# Editing a minibinder against a DUF1687-domain protein

The target is a DUF1687-domain-containing protein from a yeast.

Target sequence: MSLFRTLQHSPATLTIFHDATIPLSNILYKALSRAHFNLKDNSKHEFQIDLMQNKMPTLDQYQSLVRNCLPDSRSKSILHGCYPFLHDRRTSGSSHSEIVTTRGLGHHRGTFSEGEYSIIYDAFNKLHEGKATGKVDIEPSEIFRAPLVVDWDQNKIANDEESLVEILQKYTAE

Starting minibinder: MSKKNKTKEEKKEEKLEDALDIAIATAKFLIKYGKKNGMKDLEIIKKLQQLVKEAIQRAEDILNQ

Backbone model:
Amino acid sequence: MSLFRTLQHSPATLTIFHDATIPLSNILYKALSRAHFNLKDNSKHEFQIDLMQNKMPTLDQYQSLVRNCLPDSRSKSILHGCYPFLHDRRTSGSSHSEIVTTRGLGHHRGTFSEGEYSIIYDAFNKLHEGKATGKVDIEPSEIFRAPLVVDWDQNKIANDEESLVEILQKYTAE
Amino acid sequence: MSKKNKTKEEKKEEKLEDALDIAIATAKFLIKYGKKNGMKDLEIIKKLQQLVKEAIQRAEDILNQ
């Protein structure tokens, strides 16, 4: 990286994976947009919104999230909560017992492999694009459920108003 | 508190359990999604075979840490 690039500073990027059909996602998108509109001129801590509407993280984004944004159990809970099919065998339509889960239903702390993620990513996109059959019983939100906000500069993630406020404190300080 | 004192062996066991749990959840999703979206049974089986192969490799990597 050149010295000239080091002297130039670009705004932070806050990505939101957004679904307008989900009320909480609208609440977070509005809060993020309001914070962006209220940024002061010459603020040291500016950000741009990267809107990912009706999208889930790409494999590269997911790998970056796992690598950089999971320092504690709360962050892991936020990310794993975005993949609802992992958490409740009853909602999957399967009658399989908890034998399938070695540590019980609420304990999904692992990360997807590339192959696992490719399967769910392909399914999510096909369901949104309407290329699945007209008789699809699986909603895209069962695979990945918005909202998810990612601050790539702070390495912080949010899925509710409280966690979003924590991210935004850096940018809204007086 | 007691979580901060986990041995390397206990951490490996947790990683294996987490990997297995996710692999099982993904396999169940693949079967459900594939059947509902008209995938042939052979195609579903081939994808399951690949998932199992990856899970074995991941488990070996964890055990060899």
């Amino acid at each position: 990286m050149s010295l000239f690039r080091t002297l130039q500073h670009s705004p932070a990027t806050l990505t939101i994976f957004h679904d307008a059909t989900i009320p909480l996602s609208n609440i977070l998108y509005k809060a993020l947009s309001r914070a962006h509109f209220n940024l002061k001129d010459n603020s040291k801590h500016e950000f741009q919104i990267d809107l990912m509407q009706n999208k889930m993280p790409t494999l590269d984004q997911y790998q970056s999230l796992v690598r950089n944004c999971l320092p504690d159990s709360r962050s892991k809970s936020i990310l794993h909560g975005c993949y609802p099919f992992l958490h409740d065998r009853r909602t999957s339509g399967s009658s399989h017992s908890e034998i399938v889960t070695t540590r019980g239903l609420g304990h999904h702390r692992g990360t997807f492999s590339e192959g696992e993620y490719s399967i769910i990513y392909d399914a999510f996109n096909k369901l949104h694009e309407g290329k699945a059959t007209g008789k699809v019983d699986i909603e895209p939100s069962e695979i990945f459920r918005a909202p998810l906000v990612v601050d790539w500069d702070q390495n912080k993630i949010a899925n509710d108003e409280e966690s979003l406020v924590e991210i935004l404190q850096k940018y809204t300080a007086e | 508190m007691s979580k901060k004192n986990k041995t390397k062996e206990e951490k490996k066991e947790e990683k294996l359990e987490d990997a297995l749990d996710i692999a099982i959840a993904t396999a169940k999703f693949l079967i459900k999604y594939g059947k509902k979206n008209g995938m042939k049974d052979l195609e579903i089986i081939k994808k399951l075979q690949q998932l199992v192969k990856e899970a074995i490799q991941r488990a070996e990597d964890i055990l060899n840490q």

Every structure and every change in binding described here comes from computation, not from measurement.

## Step 1: A23→N/F29→Y/L51→Y/E54→R

Applied to the starting design, which is the first parent, A23→N/F29→Y/L51→Y/E54→R is predicted to diminish binding greatly. The variant cannot be placed reliably on the target, so only the old contacts offer clues. In the parent, F29 on helix 1 sits in a hydrophobic pocket formed by target F85, I119, I120, A123, I138 and I143. On helix 2, L51 rests against target E116 and I119, while E54 hydrogen-bonds to target S113 and the G115 backbone. A buried hydroxyl at 29, extra bulk at 51 or reversed charge at 54 could each be costly. The parent is kept.

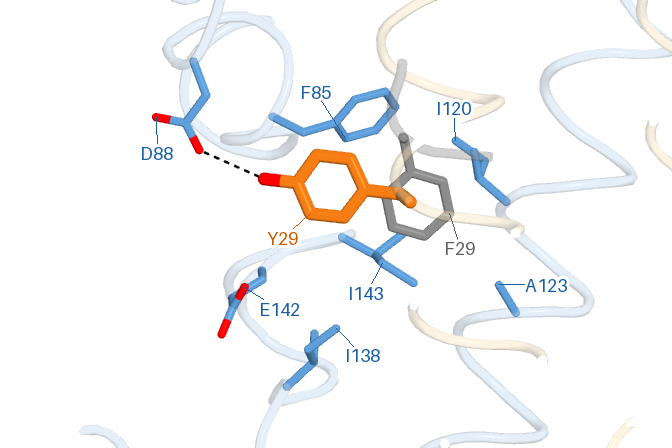
Binder F29→Y among target residues including F85, I120 and I143, with the old side chain gray, the new one orange and the target's residues blue. Throughout, dashed lines are the polar contacts of just the one model drawn; the text counts only contacts that most of the models share.

## Step 2: I24→A/L30→F

With I24→A/L30→F, predicted binding is essentially unchanged. Binder position 24 has no lasting contact with the target as either isoleucine or alanine, and F30 leans on target I119 just as L30 does. Binder D21 picks up a contact with target H108, without evident benefit. The larger ring at 30 seems to be accommodated but finds no new partner, and neither edit is carried forward.

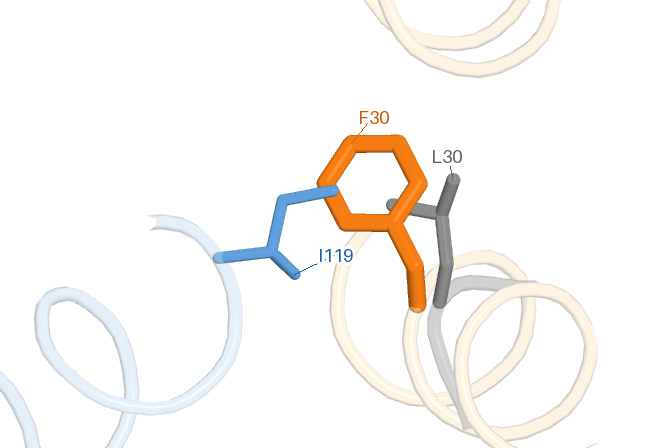
Binder L30→F beside target I119.

## Step 3: I22→F/K28→N/K47→L/Q49→P

The combination I22→F/K28→N/K47→L/Q49→P is predicted to diminish binding sharply. Binder I22 lies against the target loop of G110, T111 and F112. Phenylalanine keeps F112 but otherwise meets target L86, E116 and I120, and the binder shifts. Although L47 now reaches target A123, binder T26 loses target E116 and binder F29 loses target I120. The ring may be too bulky for this site, and proline at 49 may distort helix 2 without touching the target. The parent stands.

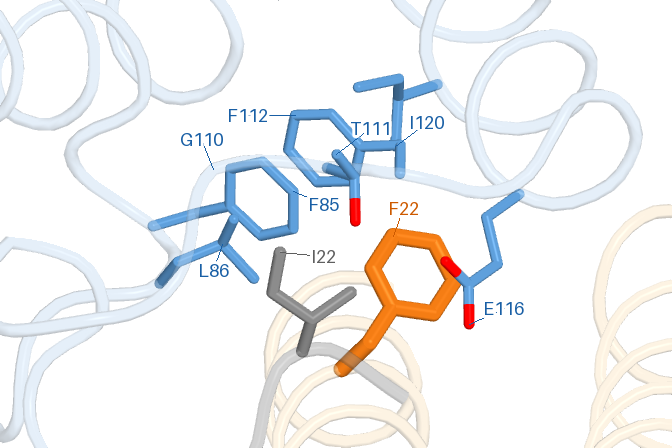
Binder I22→F with target L86, G110, T111, F112, E116 and I120.

## Step 4: D21→L/F29→L/L30→Y/R58→Y

Binding is predicted to be greatly diminished by D21→L/F29→L/L30→Y/R58→Y. No dependable model of the complex emerges. In the parent, R58 on helix 2 hydrogen-bonds to the side chain and backbone of target T111 and forms a salt bridge with target E116. Uncharged tyrosine cannot reproduce that network, and leucine at 29 may underfill the hydrophobic pocket. The edits are discarded.

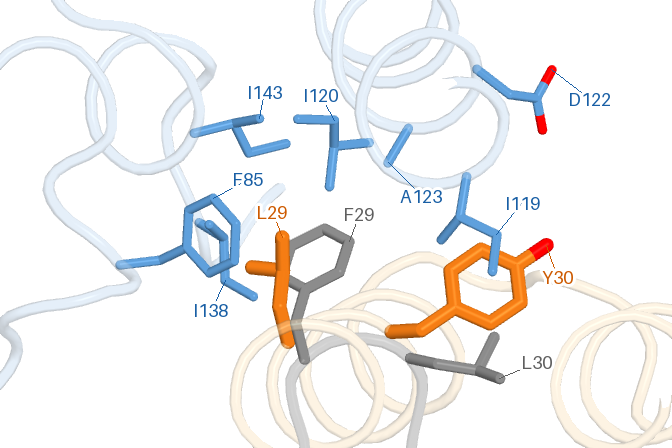
Binder F29→L/L30→Y near target F85, I119, I120, A123 and I138.

## Step 5: A25→L/F29→T

The pair A25→L/F29→T is predicted to diminish binding severely, and it leaves the binder's position uncertain. The parent's small A25 fits against target L86, one helical turn from the large F29. The edits invert this size pattern, plausibly crowding target L86 while leaving a short, polar threonine at the hydrophobic pocket. The starting design remains the parent.

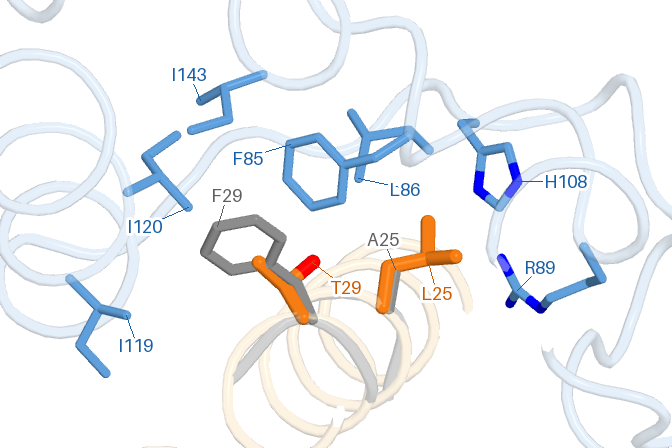
Binder A25→L/F29→T, with the variant overlaid on the parent's pose, near target F85, L86, I120 and I143.

## Step 6: I22→V/A23→H

The pair I22→V/A23→H is predicted to boost binding. Valine, still β-branched but one carbon smaller, preserves the contacts with target G110, T111 and F112. Where binder A23 only grazes target E116, histidine is long enough to hydrogen-bond to it. Binder L51 also gains contact with target G115. Giving the target's carboxylate another partner is an attractive explanation, although the effects of the two edits cannot be separated. This variant becomes the parent.

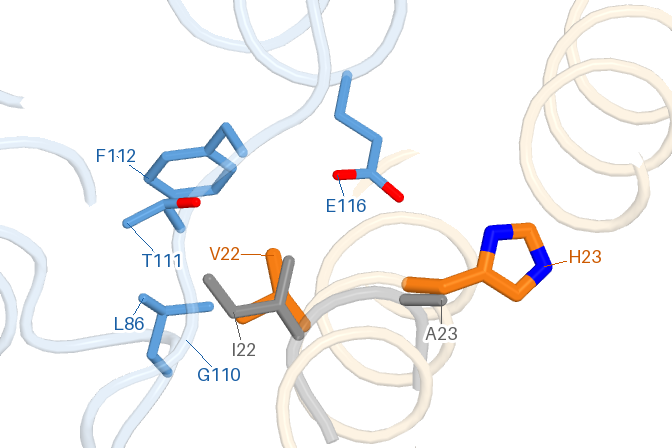
Binder I22→V/A23→H with target L86, G110, T111, F112 and E116.

## Step 7: K6→Y/E17→D

Predicted binding stays about level after K6→Y/E17→D. Replacing K6, in a binder loop, removes a positive charge near target R109. Shortening binder E17 to aspartate costs its salt bridge with target R103. Relieved repulsion may offset lost attraction, or both may matter little. The parent is retained.

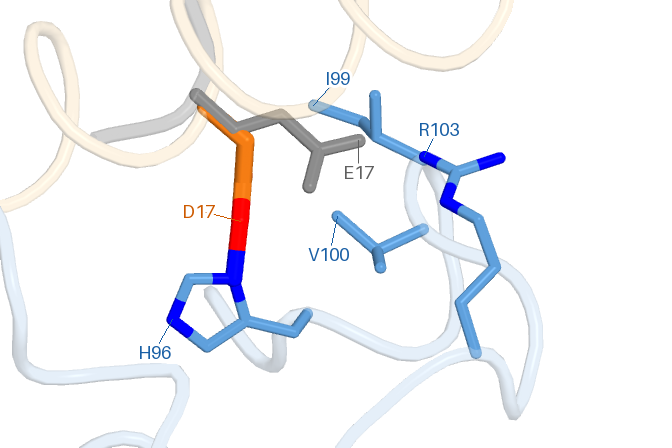
Binder E17→D near target H96, I99, V100 and R103.

## Step 8: V22→A/Y33→F/L51→Y/R58→G

Together, V22→A/Y33→F/L51→Y/R58→G are predicted to diminish binding greatly, and no trustworthy bound arrangement is found. Glycine at 58 removes the side chain that links target T111 and E116, and it favors helices poorly. Alanine at 22 offers less surface to the target loop. The parent's Y33 touches target A123, L127 and I138, but the effect of removing its hydroxyl cannot be read amid the other changes. The set is dropped.

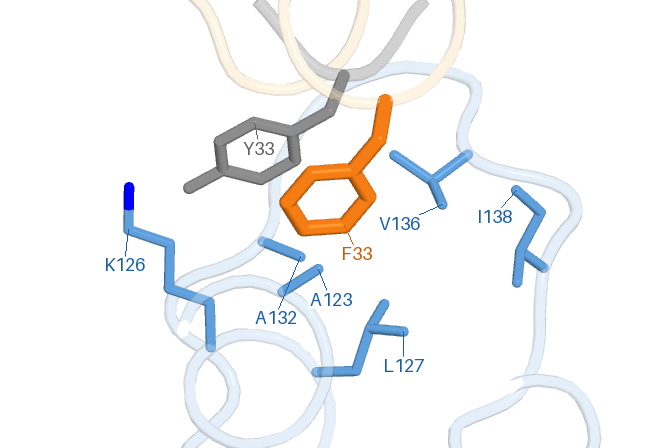
Binder Y33→F among target A123, L127, V136 and I138.

## Step 9: K3→E/K6→Y/D18→I/K36→S

The prediction for K3→E/K6→Y/D18→I/K36→S is diminished binding. Binder D18 rests on target G110, whereas isoleucine only brushes G106 and G110. Serine at 36 touches target V136 instead of D137, and the loss of lysine takes a positive charge away from that acidic residue. Elsewhere, binder H23 loses its hydrogen bond to target E116, and binder V22 and L51 lose target T111 and G115, respectively. Edits at the edges thus seem to loosen the center, and the parent stays.

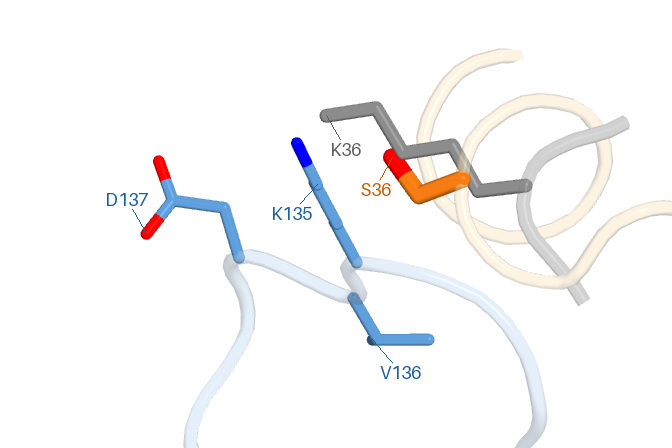
Binder K36→S beside target K135, V136 and D137.

## Step 10: K3→W/L30→I/Y33→V/N37→M

Introducing K3→W/L30→I/Y33→V/N37→M is predicted to diminish binding. Binder W3 makes no stable contact, and I30 still meets target I119. Valine at 33 keeps target I138 but gives up A123 and L127, which binder M37 now touches along with K126. M37 also makes a backbone hydrogen bond with target T133. These gains apparently fail to cover the losses, which include the aromatic ring and the bond from binder H23 to target E116. The edits are not kept.

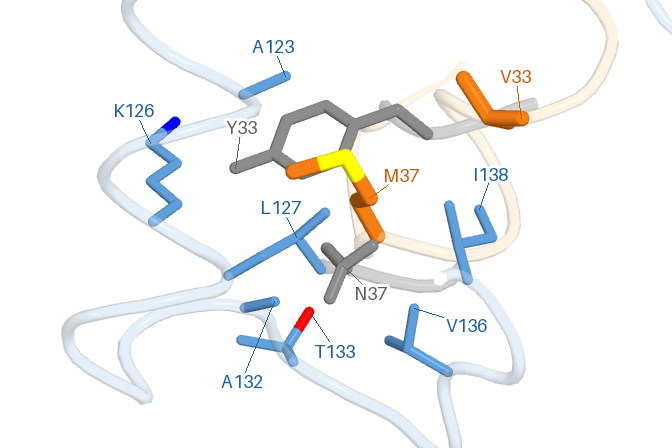
Binder Y33→V/N37→M with target A123, K126, L127, T133 and I138.

## Step 11: E54→K/R58→P

With E54→K/R58→P, binding is predicted to diminish steeply. Neither new residue holds on to the target. The hydrogen bonds from binder 54 to target S113 and G115 vanish, as do the links from binder 58 to target T111 and E116. A new salt bridge between binder D21 and target R109 does not make up the difference. This suggests that the polar face of helix 2 matters, though proline may also disrupt the helix itself. The parent is unchanged.

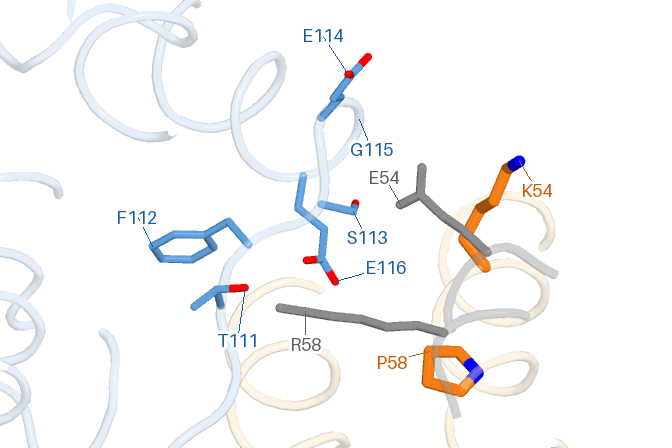
Binder E54→K/R58→P along target residues T111 to E116.

## Step 12: D18→L/T26→R/Y33→W/E54→K

The set D18→L/T26→R/Y33→W/E54→K is predicted to diminish binding greatly. The resulting complex is too uncertain for its contacts to be read. Arginine at 26 might seem a good match for target E116, but the parent's threonine already touches that residue, so room may be lacking. Tryptophan may likewise crowd the site around binder 33, and lysine at 54 cannot accept hydrogen bonds as glutamate does. The parent is kept.

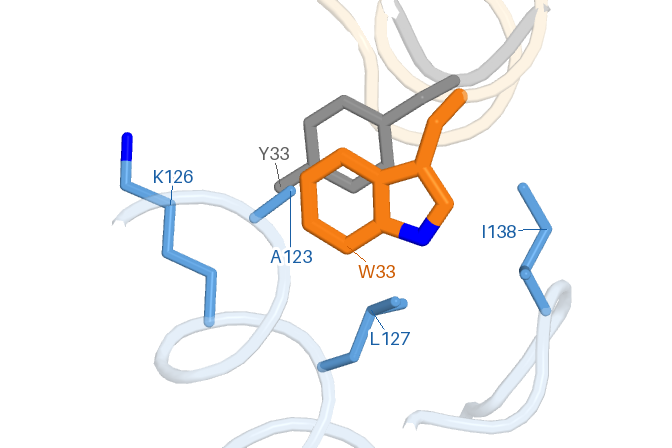
Binder Y33→W, with the variant overlaid on the parent's pose, near target A123, K126, L127 and I138.

## Step 13: K32→R/Y33→F/L51→I/A55→N

Binding is predicted to be boosted by K32→R/Y33→F/L51→I/A55→N. Arginine at 32 keeps the contact with target I138 and adds a salt bridge to D137, despite lying against the target's positively charged R90. Phenylalanine at 33 retains target A123, L127 and I138 and adds V136, a nonpolar setting that plausibly suits a ring without a hydroxyl. On helix 2, I51 keeps leucine's partners, while N55 hydrogen-bonds to target E116 from a position that previously had no lasting contact.

No single edit can take the credit. Y33→F also appears in step 8, with the opposite outcome, which shows how little a group result says about one member. All four edits pass into the new parent.

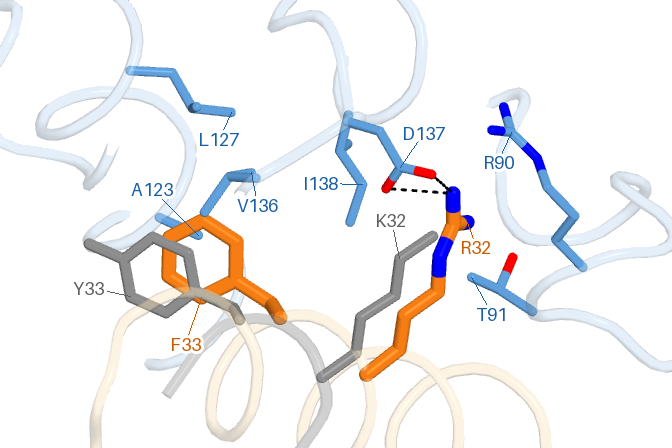
Binder K32→R/Y33→F with target R90, A123, L127, V136, D137 and I138.

## Step 14: D18→Q/K28→T

The edits D18→Q/K28→T leave predicted binding much the same. In the current parent, D18 forms salt bridges with target R103 and R109. Glutamine gives these up but lies against R109 and G110. Binder 28 loses its contact with target T91, while the charge of binder R32 no longer sits close to target R90. The salt bridges appear dispensable here, perhaps because water competes for such charges or because eased repulsion compensates. The parent stands.

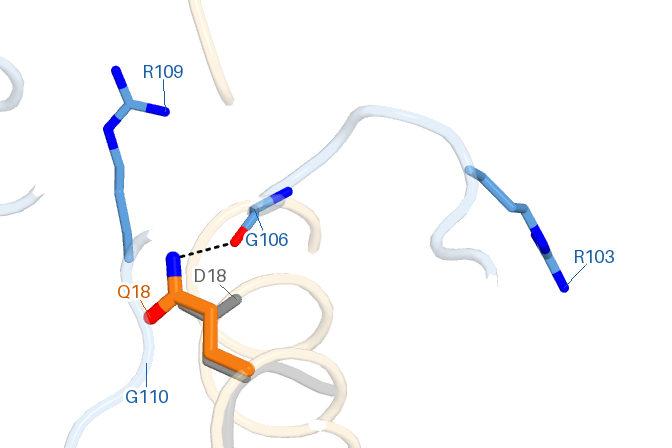
Binder D18→Q near target R103, G106, R109 and G110.

## Step 15: K6→Y/F29→N/I51→K/R58→S

For K6→Y/F29→N/I51→K/R58→S, the prediction is severely diminished binding, with no credible placement on the target. Asparagine at 29 offers a small polar amide to a hydrophobic pocket. Lysine at 51 brings a charge to a site that touches target I119, and serine at 58 is probably too short to span target T111 and E116. Any of these could contribute, and none of the edits is adopted.

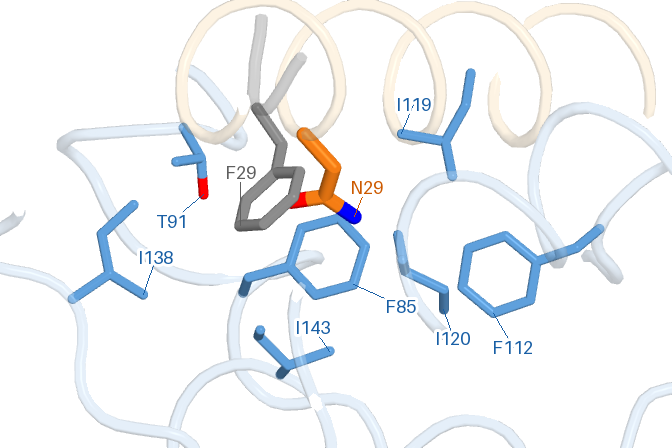
Binder F29→N, with the variant overlaid on the parent's pose, among target F85, I119, I120, I138 and I143.

## Step 16: D18→E/V22→I/F29→H/R58→F

Making D18→E/V22→I/F29→H/R58→F is predicted to diminish binding greatly, and the binding mode is unresolved. The first two edits are conservative, so suspicion falls on the others. Histidine keeps a ring at binder 29 but is smaller and more polar than phenylalanine. Phenylalanine at 58 supplies neither the charge nor the hydrogen-bond donors of arginine. The parent is retained.

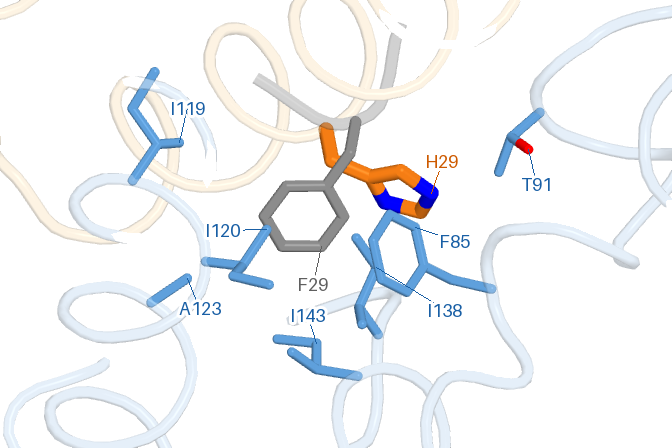
Binder F29→H among target F85, I120, A123, I138 and I143.

## Step 17: E17→P/V22→F/F33→Y/E54→Q

Binding is predicted to diminish sharply with E17→P/V22→F/F33→Y/E54→Q. Proline at 17 loses the salt bridge to target R103 and may bend helix 1. F22 keeps valine's partners and adds target H80 and L86, but binder F29 loses target I138, and Y33 no longer reaches target V136. Glutamine at 54 holds the backbone of target G115 while releasing S113. As in step 3, phenylalanine at 22 arrives together with a helical proline, so its own effect is unclear. The edits are discarded.

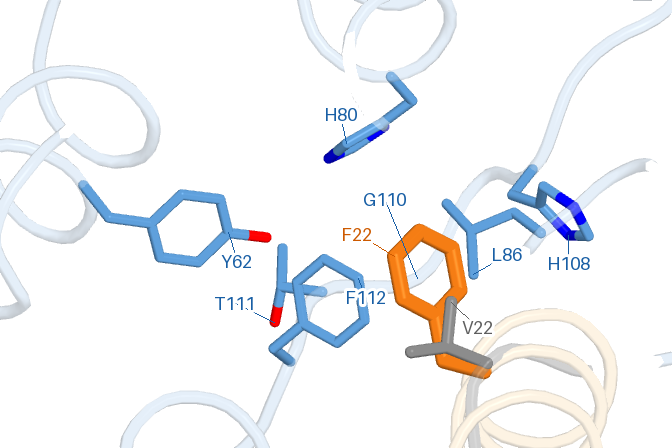
Binder V22→F with target H80, L86, G110, T111 and F112.

## The resulting design

The best design is the one from step 13, which carries I22→V/A23→H/K32→R/Y33→F/L51→I/A55→N. Together these edits are predicted to boost binding greatly over the start, and the interface is modelled with confidence.

Final minibinder: MSKKNKTKEEKKEEKLEDALDVHIATAKFLIRFGKKNGMKDLEIIKKLQQIVKENIQRAEDILNQ

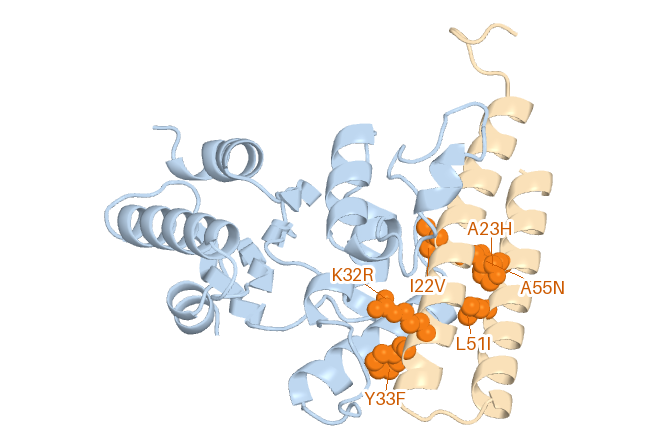
The whole final complex, with the target pale blue, the binder pale orange and the side chains that differ from the start as orange spheres.

## What this target wants from a binder

The predictions favor a hydrophobic anchor on helix 1. Binder F29 occupies the pocket of target F85, I120, A123, I138 and I143, with F33 covering the adjoining surface at L127 and V136. Compact side chains complete the fit: binder V22 on the target's G110–F112 loop, A25 against target L86 and I51 against target I119.

They also favor a polar network around target E116, with hydrogen bonds from binder H23 and N55 and a salt bridge from binder R58. R58 also holds target T111, while binder E54 accepts hydrogen bonds from target S113 and G115. At the rim, positive side chains at binder 32 and 36 complement target D137. Binder positions 6, 17, 18, 24, 28 and 30 tolerate at least some change.

The predictions argue against replacing binder F29, E54 or R58, since every such variant fares far worse, though always with other edits present. With the same caveat, they disfavor bulky residues at 22, 25, 26 and 51, valine or tryptophan at 33, and proline within either helix.